Biochemist: The target is the calcium/calmodulin-dependent protein kinase II association-domain domain-containing protein from Escherichia coli, possibly just one domain of it.

Target sequence: MVSENYLSDAVLLPTVSNKARLTDAERVDYFEHFLAKKPTGKIDMRTIRLGCNKAIDTGTYTFTFADKSTVSARYTFTYAWDGKEWKISTHHSSAMPEG

Starting nanobody, numbered sequentially: QVQLVESGGGLVQAGGSLRLSCAASGRTFSINGMAWFRQAPGKEREFVAAVYLGVLTDYADSVKGRFTISRDNAKNTVFLQMNSLKPEDTAVYYCAAMKFPMRPEEERFYDYWGQGTQVTVSS

Modelled complex:
């Protein structure tokens, strides 16, 4: 998640912030705070749709943090092939509505 | 192309610990997942652990609670901390990397492989 190269205009819609992250600096700032909590994530459910130069990876994941708290969320990653590599074009993560 | 170099293998007594390292070099911007596999003599190579998309991890059931995979984002380096080692953990440990993080437990989706490092756990 964090170490992935996002497109320069990629859109990150994080679970625990109302602010979309639209620049590299904003995405890095979000992930620095997120990583400070020492998360470990596991995908619970996943569907991948692979096209020629686009892909969608959507599902649910659960993060466990150093204080043993957990966050479960629904996610969608979209990807674009930029001629060299797959890059994240959007990442949406939202909390489960009933926990 | 990407080169993967493992280090940290060796001989250790049962109950001991080792930390394996895998450094990726070359066109590392194309790598979205890294993993460890192992192969004991006479057995099929098996999945051990993976880290992908930054913080997502997966582990084989036989190593859960004892092994921890982690990564250093700045250097495209992955570590495997192996605690409470058992003789059945004896194997050659291979680092692997994939461009698109498909199914991390299936070796056929990994594009790059290291040469392996021997881990021997004496009883």
């Amino acid at each position: 998640m964090v170490s992935e190269n996002y497109l320069s205009d990629a859109v990150l819609l994080p679970t625990v912030s109302n602010k979309a992250r639209l620049t590299d600096a904003e995405r890095v700032d979000y992930f620095e705070h997120f990583l400070a909590k020492k998360p470990t994530g596991k995908i619970d459910m996943r569907t991948i749709r692979l096209g020629c130069n686009k892909a969608i990876d959507t599902g649910t994941y659960t993060f466990t943090f150093a204080d043993k708290s957990t966050v479960s969320a629904r996610y969608t990653f979209t990807y674009a092939w930029d001629g060299k590599e797959w890059k994240i074009s959007t990442h949406h993560s939202s909390a489960m509505p009933e926990g | 192309q990407v080169q993967l170099v493992e280090s940290g293998g060796g001989l250790v007594q049962a109950g001991g610990s080792l930390r394996l390292s895998c450094a990726a070099s070359g066109r590392t911007f194309s790598i979205n997942g890294m993993a460890w596999f192992r192969q004991a003599p006479g057995k099929e190579r098996e999945f051990v652990a993976a880290v992908y998309l930054g913080v997502l991890t997966d582990y084989a059931d036989s190593v859960k609670g004892r092994f921890t995979i982690s990564r250093d984002n700045a250097k495209n380096t992955v570590f495997l901390q192996m605690n409470s080692l058992k003789p059945e953990d004896t194997a050659v440990y291979y680092c692997a990397a994939m461009k698109f993080p498909m199914r991390p437990e299936e070796e056929r989706f990994y594009d790059y492989w290291g040469q392996g490092t021997q881990v021997t756990v004496s009883s």

Structural biologist: All structures and binding effects discussed here come from computation, and none is an experimental measurement.

Biochemist: What does p.Asn32Leu do in the binder's CDR1, where the asparagine only grazes target Trp86?

Structural biologist: The variant is predicted to bind better and becomes the reference, the design that subsequent edits build on and are compared with. Leucine rests against target Asn5, and its nonpolar side chain probably fills this space better.

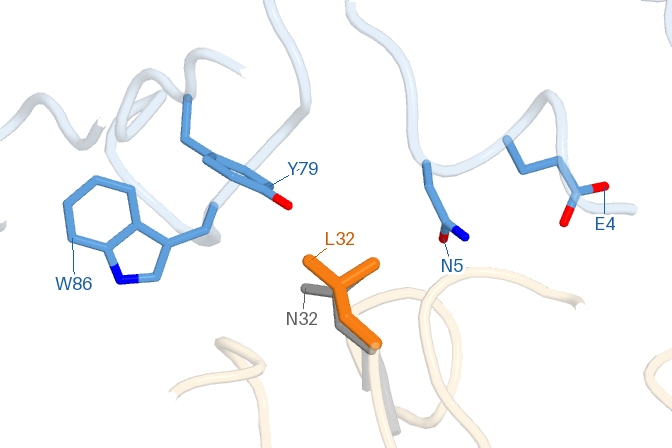
The p.Asn32Leu site near target Asn5, Tyr79 and Trp86, with the old side chain gray, the new one orange and target residues blue. The close-ups each come from a single predicted structure, whose polar contacts are dashed; only those that persist from model to model count as bonds in the text.

Biochemist: In CDR3, binder Phe100 lies against target Ala55, Tyr79 and Trp86. What about p.Phe100Tyr?

Structural biologist: Predicted affinity falls sharply, so phenylalanine stays. The variant has no reliable placement on the target. I infer that this hydrophobic pocket cannot accommodate the hydroxyl's extra length or polarity.

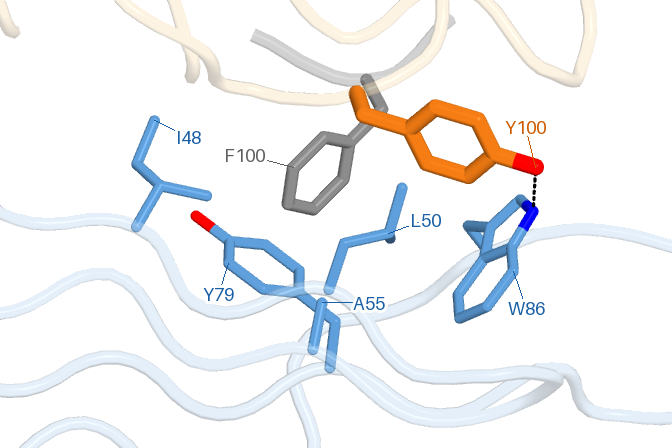
The p.Phe100Tyr site with target Ala55, Tyr79 and Trp86.

Biochemist: And p.Tyr52Glu in CDR2, replacing a ring that leans on target Ile43?

Structural biologist: It is predicted to bind more tightly, and the reference now carries Leu32 and Glu52. Glutamate forms a salt bridge with target Arg46, which plausibly outweighs the repulsion from target Asp57 nearby. Binder Leu56, Phe100 and Pro101 also gain packing on target Tyr61, Leu50 and Tyr79, respectively, though Pro101 loses its backbone hydrogen bond to Arg46.

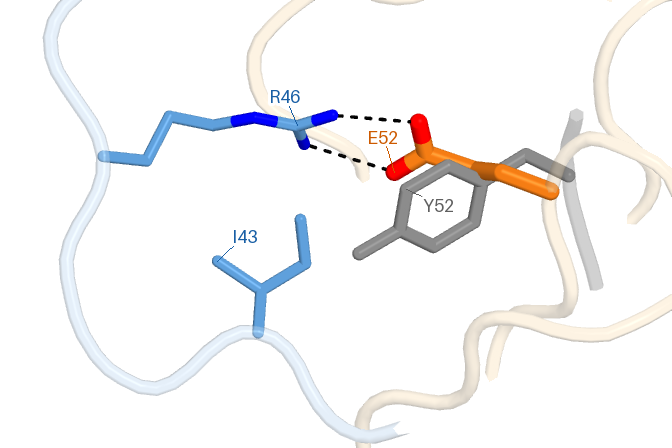
The p.Tyr52Glu site with target Ile43 and Arg46.

Biochemist: Binder Val55, also in CDR2, pairs its backbone with target Gly41 and contacts target Phe63. How does p.Val55Gln fare?

Structural biologist: It is computed to be strongly unfavorable and is dropped. No trustworthy pose emerges. Valine is compact, nonpolar and suited to strand-like pairing, so a long polar replacement may disturb both packing and backbone alignment.

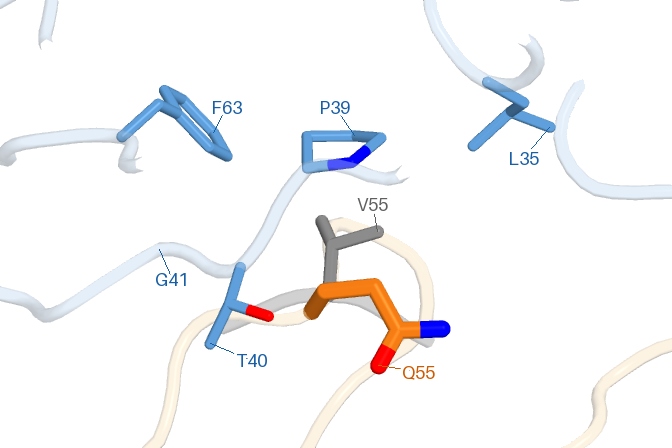
The p.Val55Gln variant laid onto the earlier design's pose, near target Leu35, Gly41 and Phe63.

Biochemist: What happens with p.Pro104Arg? That CDR3 proline hardly reaches target Arg46.

Structural biologist: Predicted affinity is essentially unchanged, and the reference keeps proline. The arginine lies against target Ile43 but brings positive charge close to Arg46, so benefit and cost may cancel.

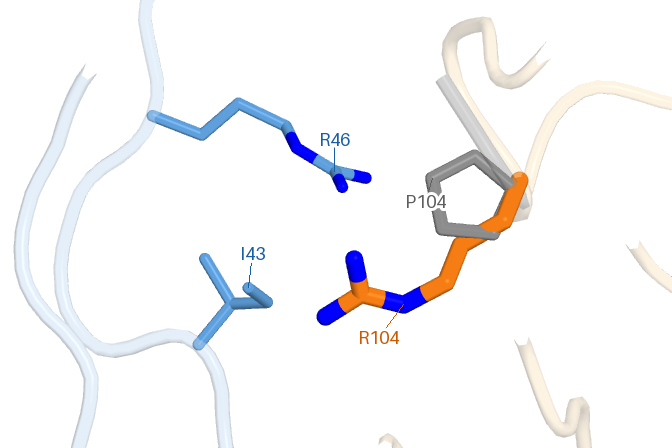
The p.Pro104Arg site with target Ile43 and Arg46.

Biochemist: In CDR2, binder Thr57 hydrogen-bonds to the backbone of target Gly41 through both main chain and side chain. What comes of p.Thr57Ser?

Structural biologist: The variant is predicted to bind about equally well and is not adopted. The main-chain pairing survives without the side-chain bond, suggesting that it matters more. Elsewhere, binder Glu52 no longer sits close to target Asp57, and binder Leu56 leaves target Tyr61.

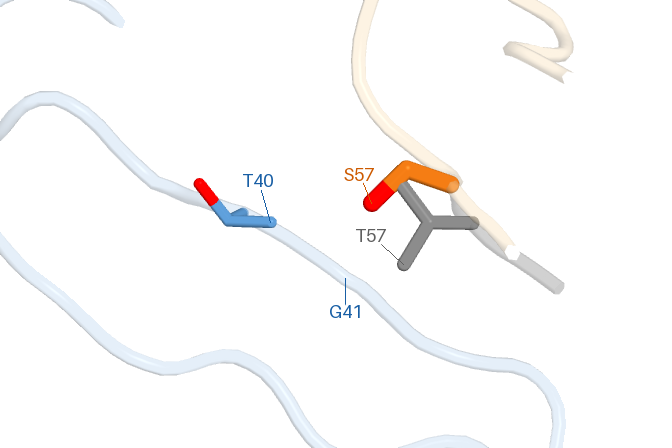
The p.Thr57Ser site with target Thr40 and Gly41.

Biochemist: How about p.Pro101Glu, at the CDR3 proline resting on target Tyr79?

Structural biologist: It is predicted to bind far worse, so proline remains. The complex cannot be modelled with confidence. Losing the ring may loosen the loop, and a carboxylate is probably a poor substitute against an aromatic surface.

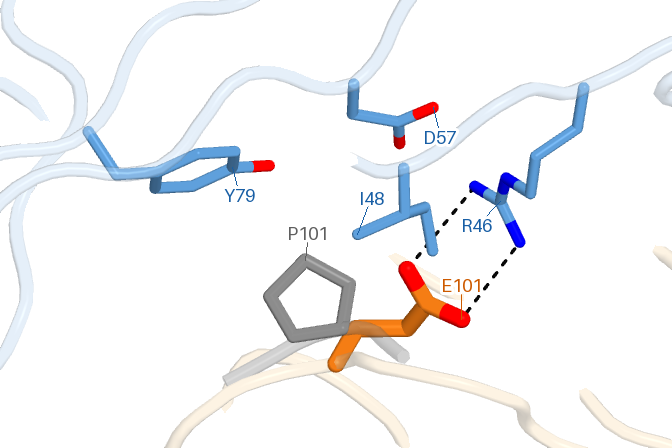
The p.Pro101Glu site with target Arg46, Ile48, Asp57 and Tyr79.

Biochemist: Binder Arg27 in CDR1 has no persistent contact with the target. What is the effect of p.Arg27Lys?

Structural biologist: It is computed to be neutral, leaving the reference as it is. Lysine finds no lasting partner either, as might be expected of a conservative swap at the periphery. Binder Leu56 loses contact with target Tyr61, apparently at little cost.

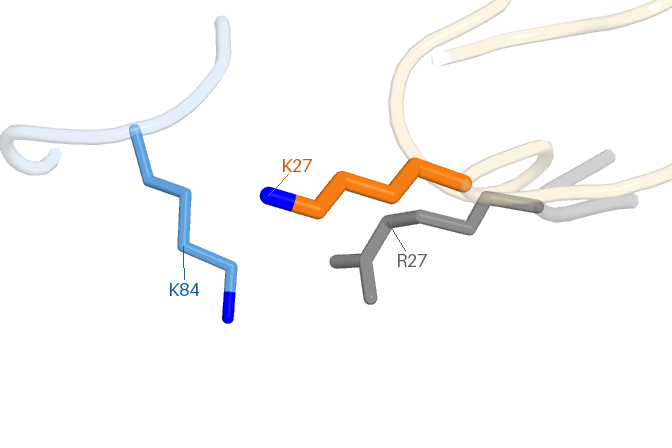
The p.Arg27Lys site with target Lys84.

Biochemist: In the reference, binder Ser30 of CDR1 just brushes target Glu85. What does p.Ser30Asn give?

Structural biologist: Predicted affinity holds level, and serine stays. Asparagine settles against Glu85 and hydrogen-bonds to the backbone of target Trp86. That bond may merely replace one with water.

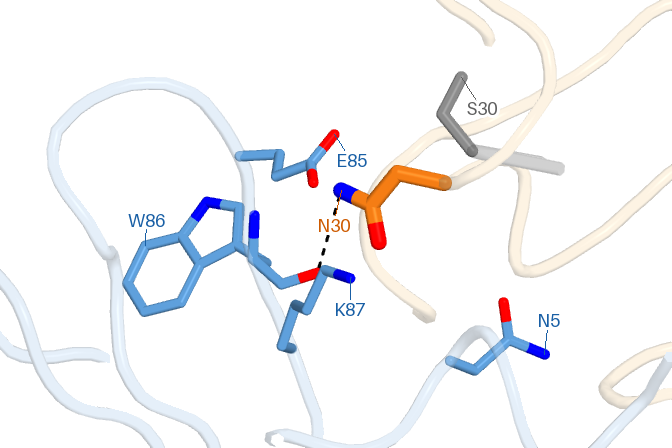
The p.Ser30Asn site with target Glu85 and Trp86.

Biochemist: And p.Ser30Lys, at that same serine beside Glu85?

Structural biologist: It is comparable by the score and is not kept. Lysine packs against target Glu4 and Glu85, with a salt bridge to the former and a backbone hydrogen bond to the latter. Binder Leu32 gains target Trp86, while binder Leu56 loses target Tyr61. Perhaps desolvating and ordering the lysine offsets what it gains.

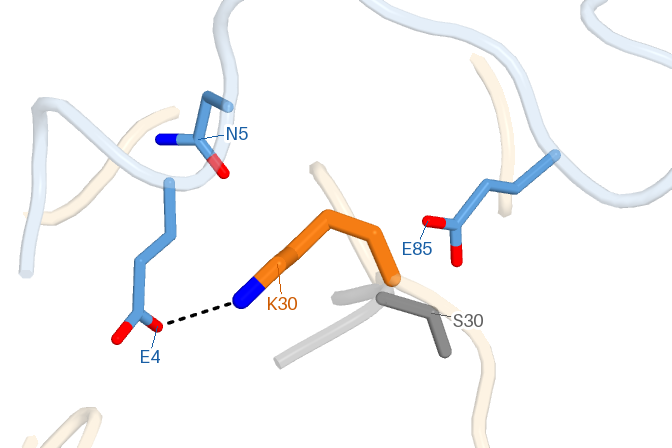
The p.Ser30Lys site with target Glu4 and Glu85.

Biochemist: Back at binder Val55, which contacts target Gly41 and Phe63, what about p.Val55Asp?

Structural biologist: The variant is predicted to bind much more weakly and is discarded. As with glutamine, its placement is too uncertain to read contacts from. With a neutral amide and a short acid both faring badly, the site probably needs a nonpolar side chain.

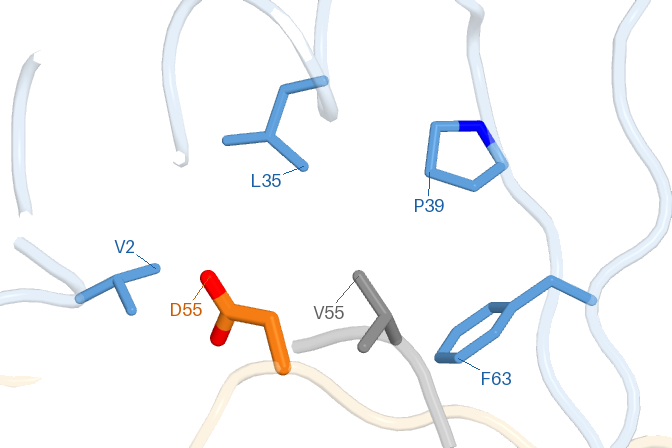
The p.Val55Asp site with target Leu35, Pro39 and Phe63.

Biochemist: Binder Phe100 now touches target Leu50, Ala55, Tyr79 and Trp86. How does p.Phe100Leu compare?

Structural biologist: Predicted affinity rises substantially, and Leu100 joins Leu32 and Glu52 in the reference. Leucine keeps those partners except Leu50. Binder Leu32 gains packing on Trp86, binder Arg27 hydrogen-bonds to the backbone of target Lys84, and binder Leu56 leaves target Tyr61. Taken with the tyrosine result, this suggests a tight pocket where a smaller hydrophobic residue lets the loops seat better.

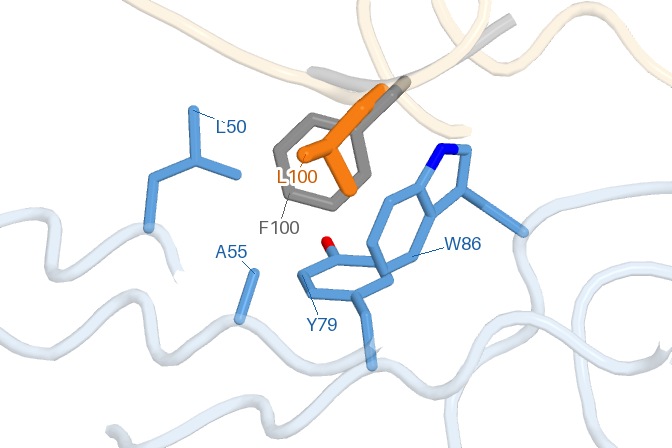
The p.Phe100Leu site with target Leu50, Ala55, Tyr79 and Trp86.

Biochemist: In this reference, the backbone of binder Ser30 hydrogen-bonds to target Glu85. What follows from p.Ser30Gly?

Structural biologist: It is predicted to bind much as before, so serine is retained. Glycine only skims Glu85, and the bond from binder Arg27 to target Lys84 disappears. Since asparagine and lysine also make little difference, position 30 seems to contribute little.

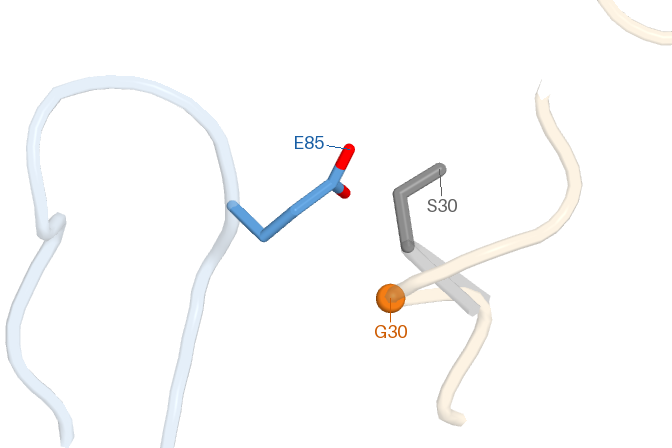
The p.Ser30Gly site with target Glu85.

Biochemist: What about p.Lys99Arg in CDR3, where the lysine makes glancing contact with target Trp86?

Structural biologist: The edit is computed to have little effect and is not carried forward. Arginine only grazes target Trp81 and Trp86, probably too loosely for a useful cation–π interaction.

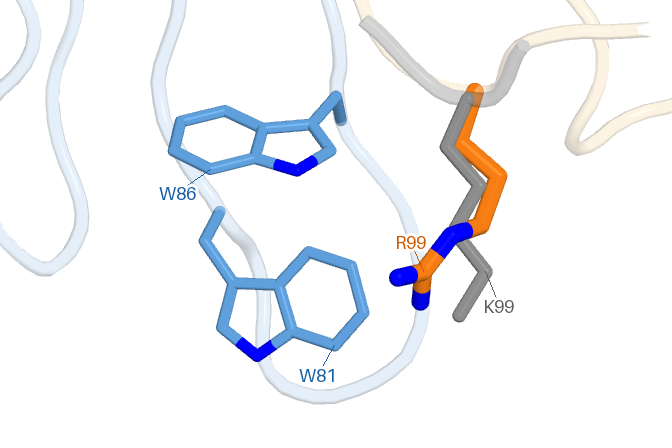
The p.Lys99Arg site with target Trp81 and Trp86.

Biochemist: Binder Leu53 in CDR2 sits against target Asn5, Phe77 and Ile88. How does p.Leu53Met do?

Structural biologist: It is inferior by the score, so leucine stays. Methionine keeps Ile88 and reaches target Tyr79, but gives up Asn5 and Phe77. Branched leucine likely matches this surface better than a flexible, linear chain.

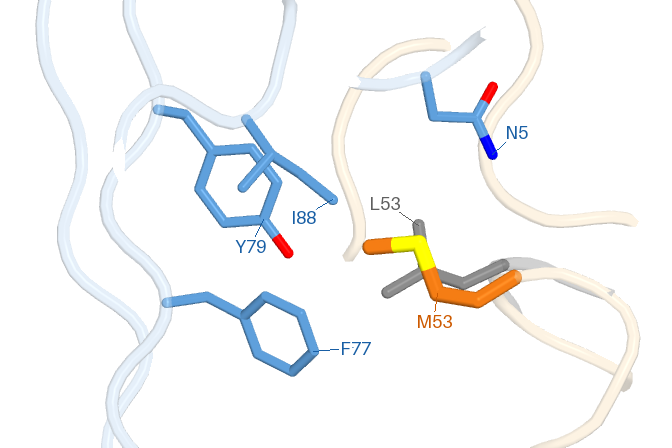
The p.Leu53Met site with target Asn5, Phe77, Tyr79 and Ile88.

Biochemist: And p.Leu56Tyr, at the CDR2 leucine covering target Gly41, Ile43 and Phe63?

Structural biologist: Predicted affinity stays about the same, and so does the reference. Tyrosine keeps those contacts and adds target Tyr61 and Phe77. However, binder Arg27 and the side chain of binder Thr57 lose their hydrogen bonds to the backbones of target Lys84 and Gly41, respectively, which may offset the broader packing.

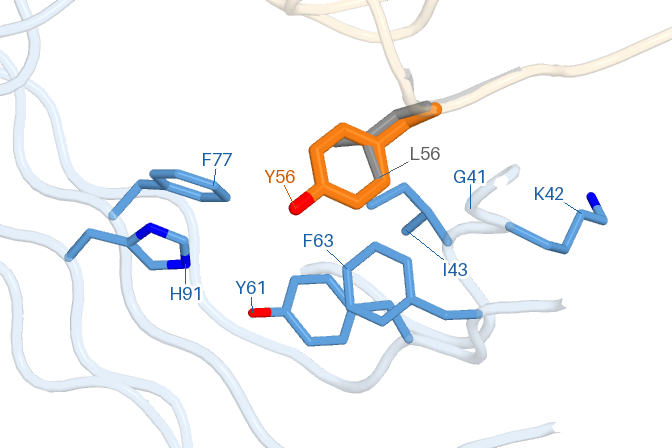
The p.Leu56Tyr site with target Gly41, Ile43, Tyr61, Phe63 and Phe77.

Biochemist: Which design comes out best overall?

Structural biologist: The one carrying p.Asn32Leu + p.Tyr52Glu + p.Phe100Leu. It is predicted to bind far better than the starting nanobody, although confidence in its modelled interface is moderate.

Final sequence: QVQLVESGGGLVQAGGSLRLSCAASGRTFSILGMAWFRQAPGKEREFVAAVELGVLTDYADSVKGRFTISRDNAKNTVFLQMNSLKPEDTAVYYCAAMKLPMRPEEERFYDYWGQGTQVTVSS

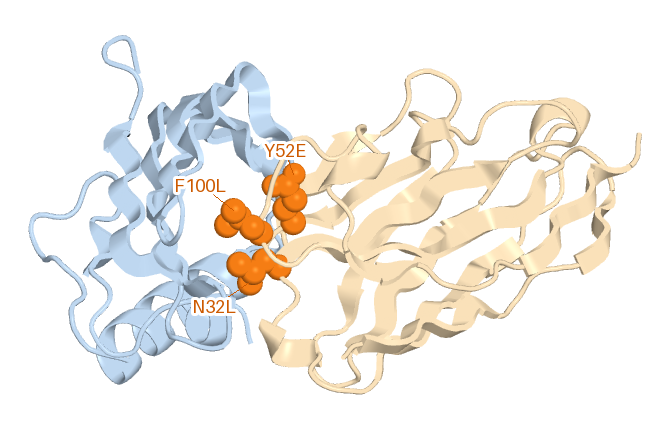
The whole final complex, with the target pale blue, the binder pale orange and side chains that differ from the start as orange spheres.

Biochemist: So what does this target want from a binder?

Structural biologist: The predictions favor well-fitted hydrophobic side chains across its sheet. That means leucine at binder position 100 against target Ala55, Tyr79 and Trp86, at 32 against target Asn5, Tyr79 and Trp86, and at 53 against target Asn5, Phe77 and Ile88. Binder Pro101 also rests on Tyr79, and binder Met102 on target Ile48.

At the strand edge, they favor backbone pairing of binder positions 55 and 57 with target Gly41, with valine at 55 and either leucine or tyrosine at 56 against target Phe63. Target Arg46 offers a salt bridge to a glutamate at binder position 52, and its backbone hydrogen-bonds with binder Met102 and Arg103.

The substitutions to avoid, by these predictions, are polar or acidic residues at binder position 55, tyrosine at 100, glutamate at 101 and, less severely, methionine at 53. The edits tried at 27, 30, 99 and 104 leave predicted affinity about level, even where they add contacts.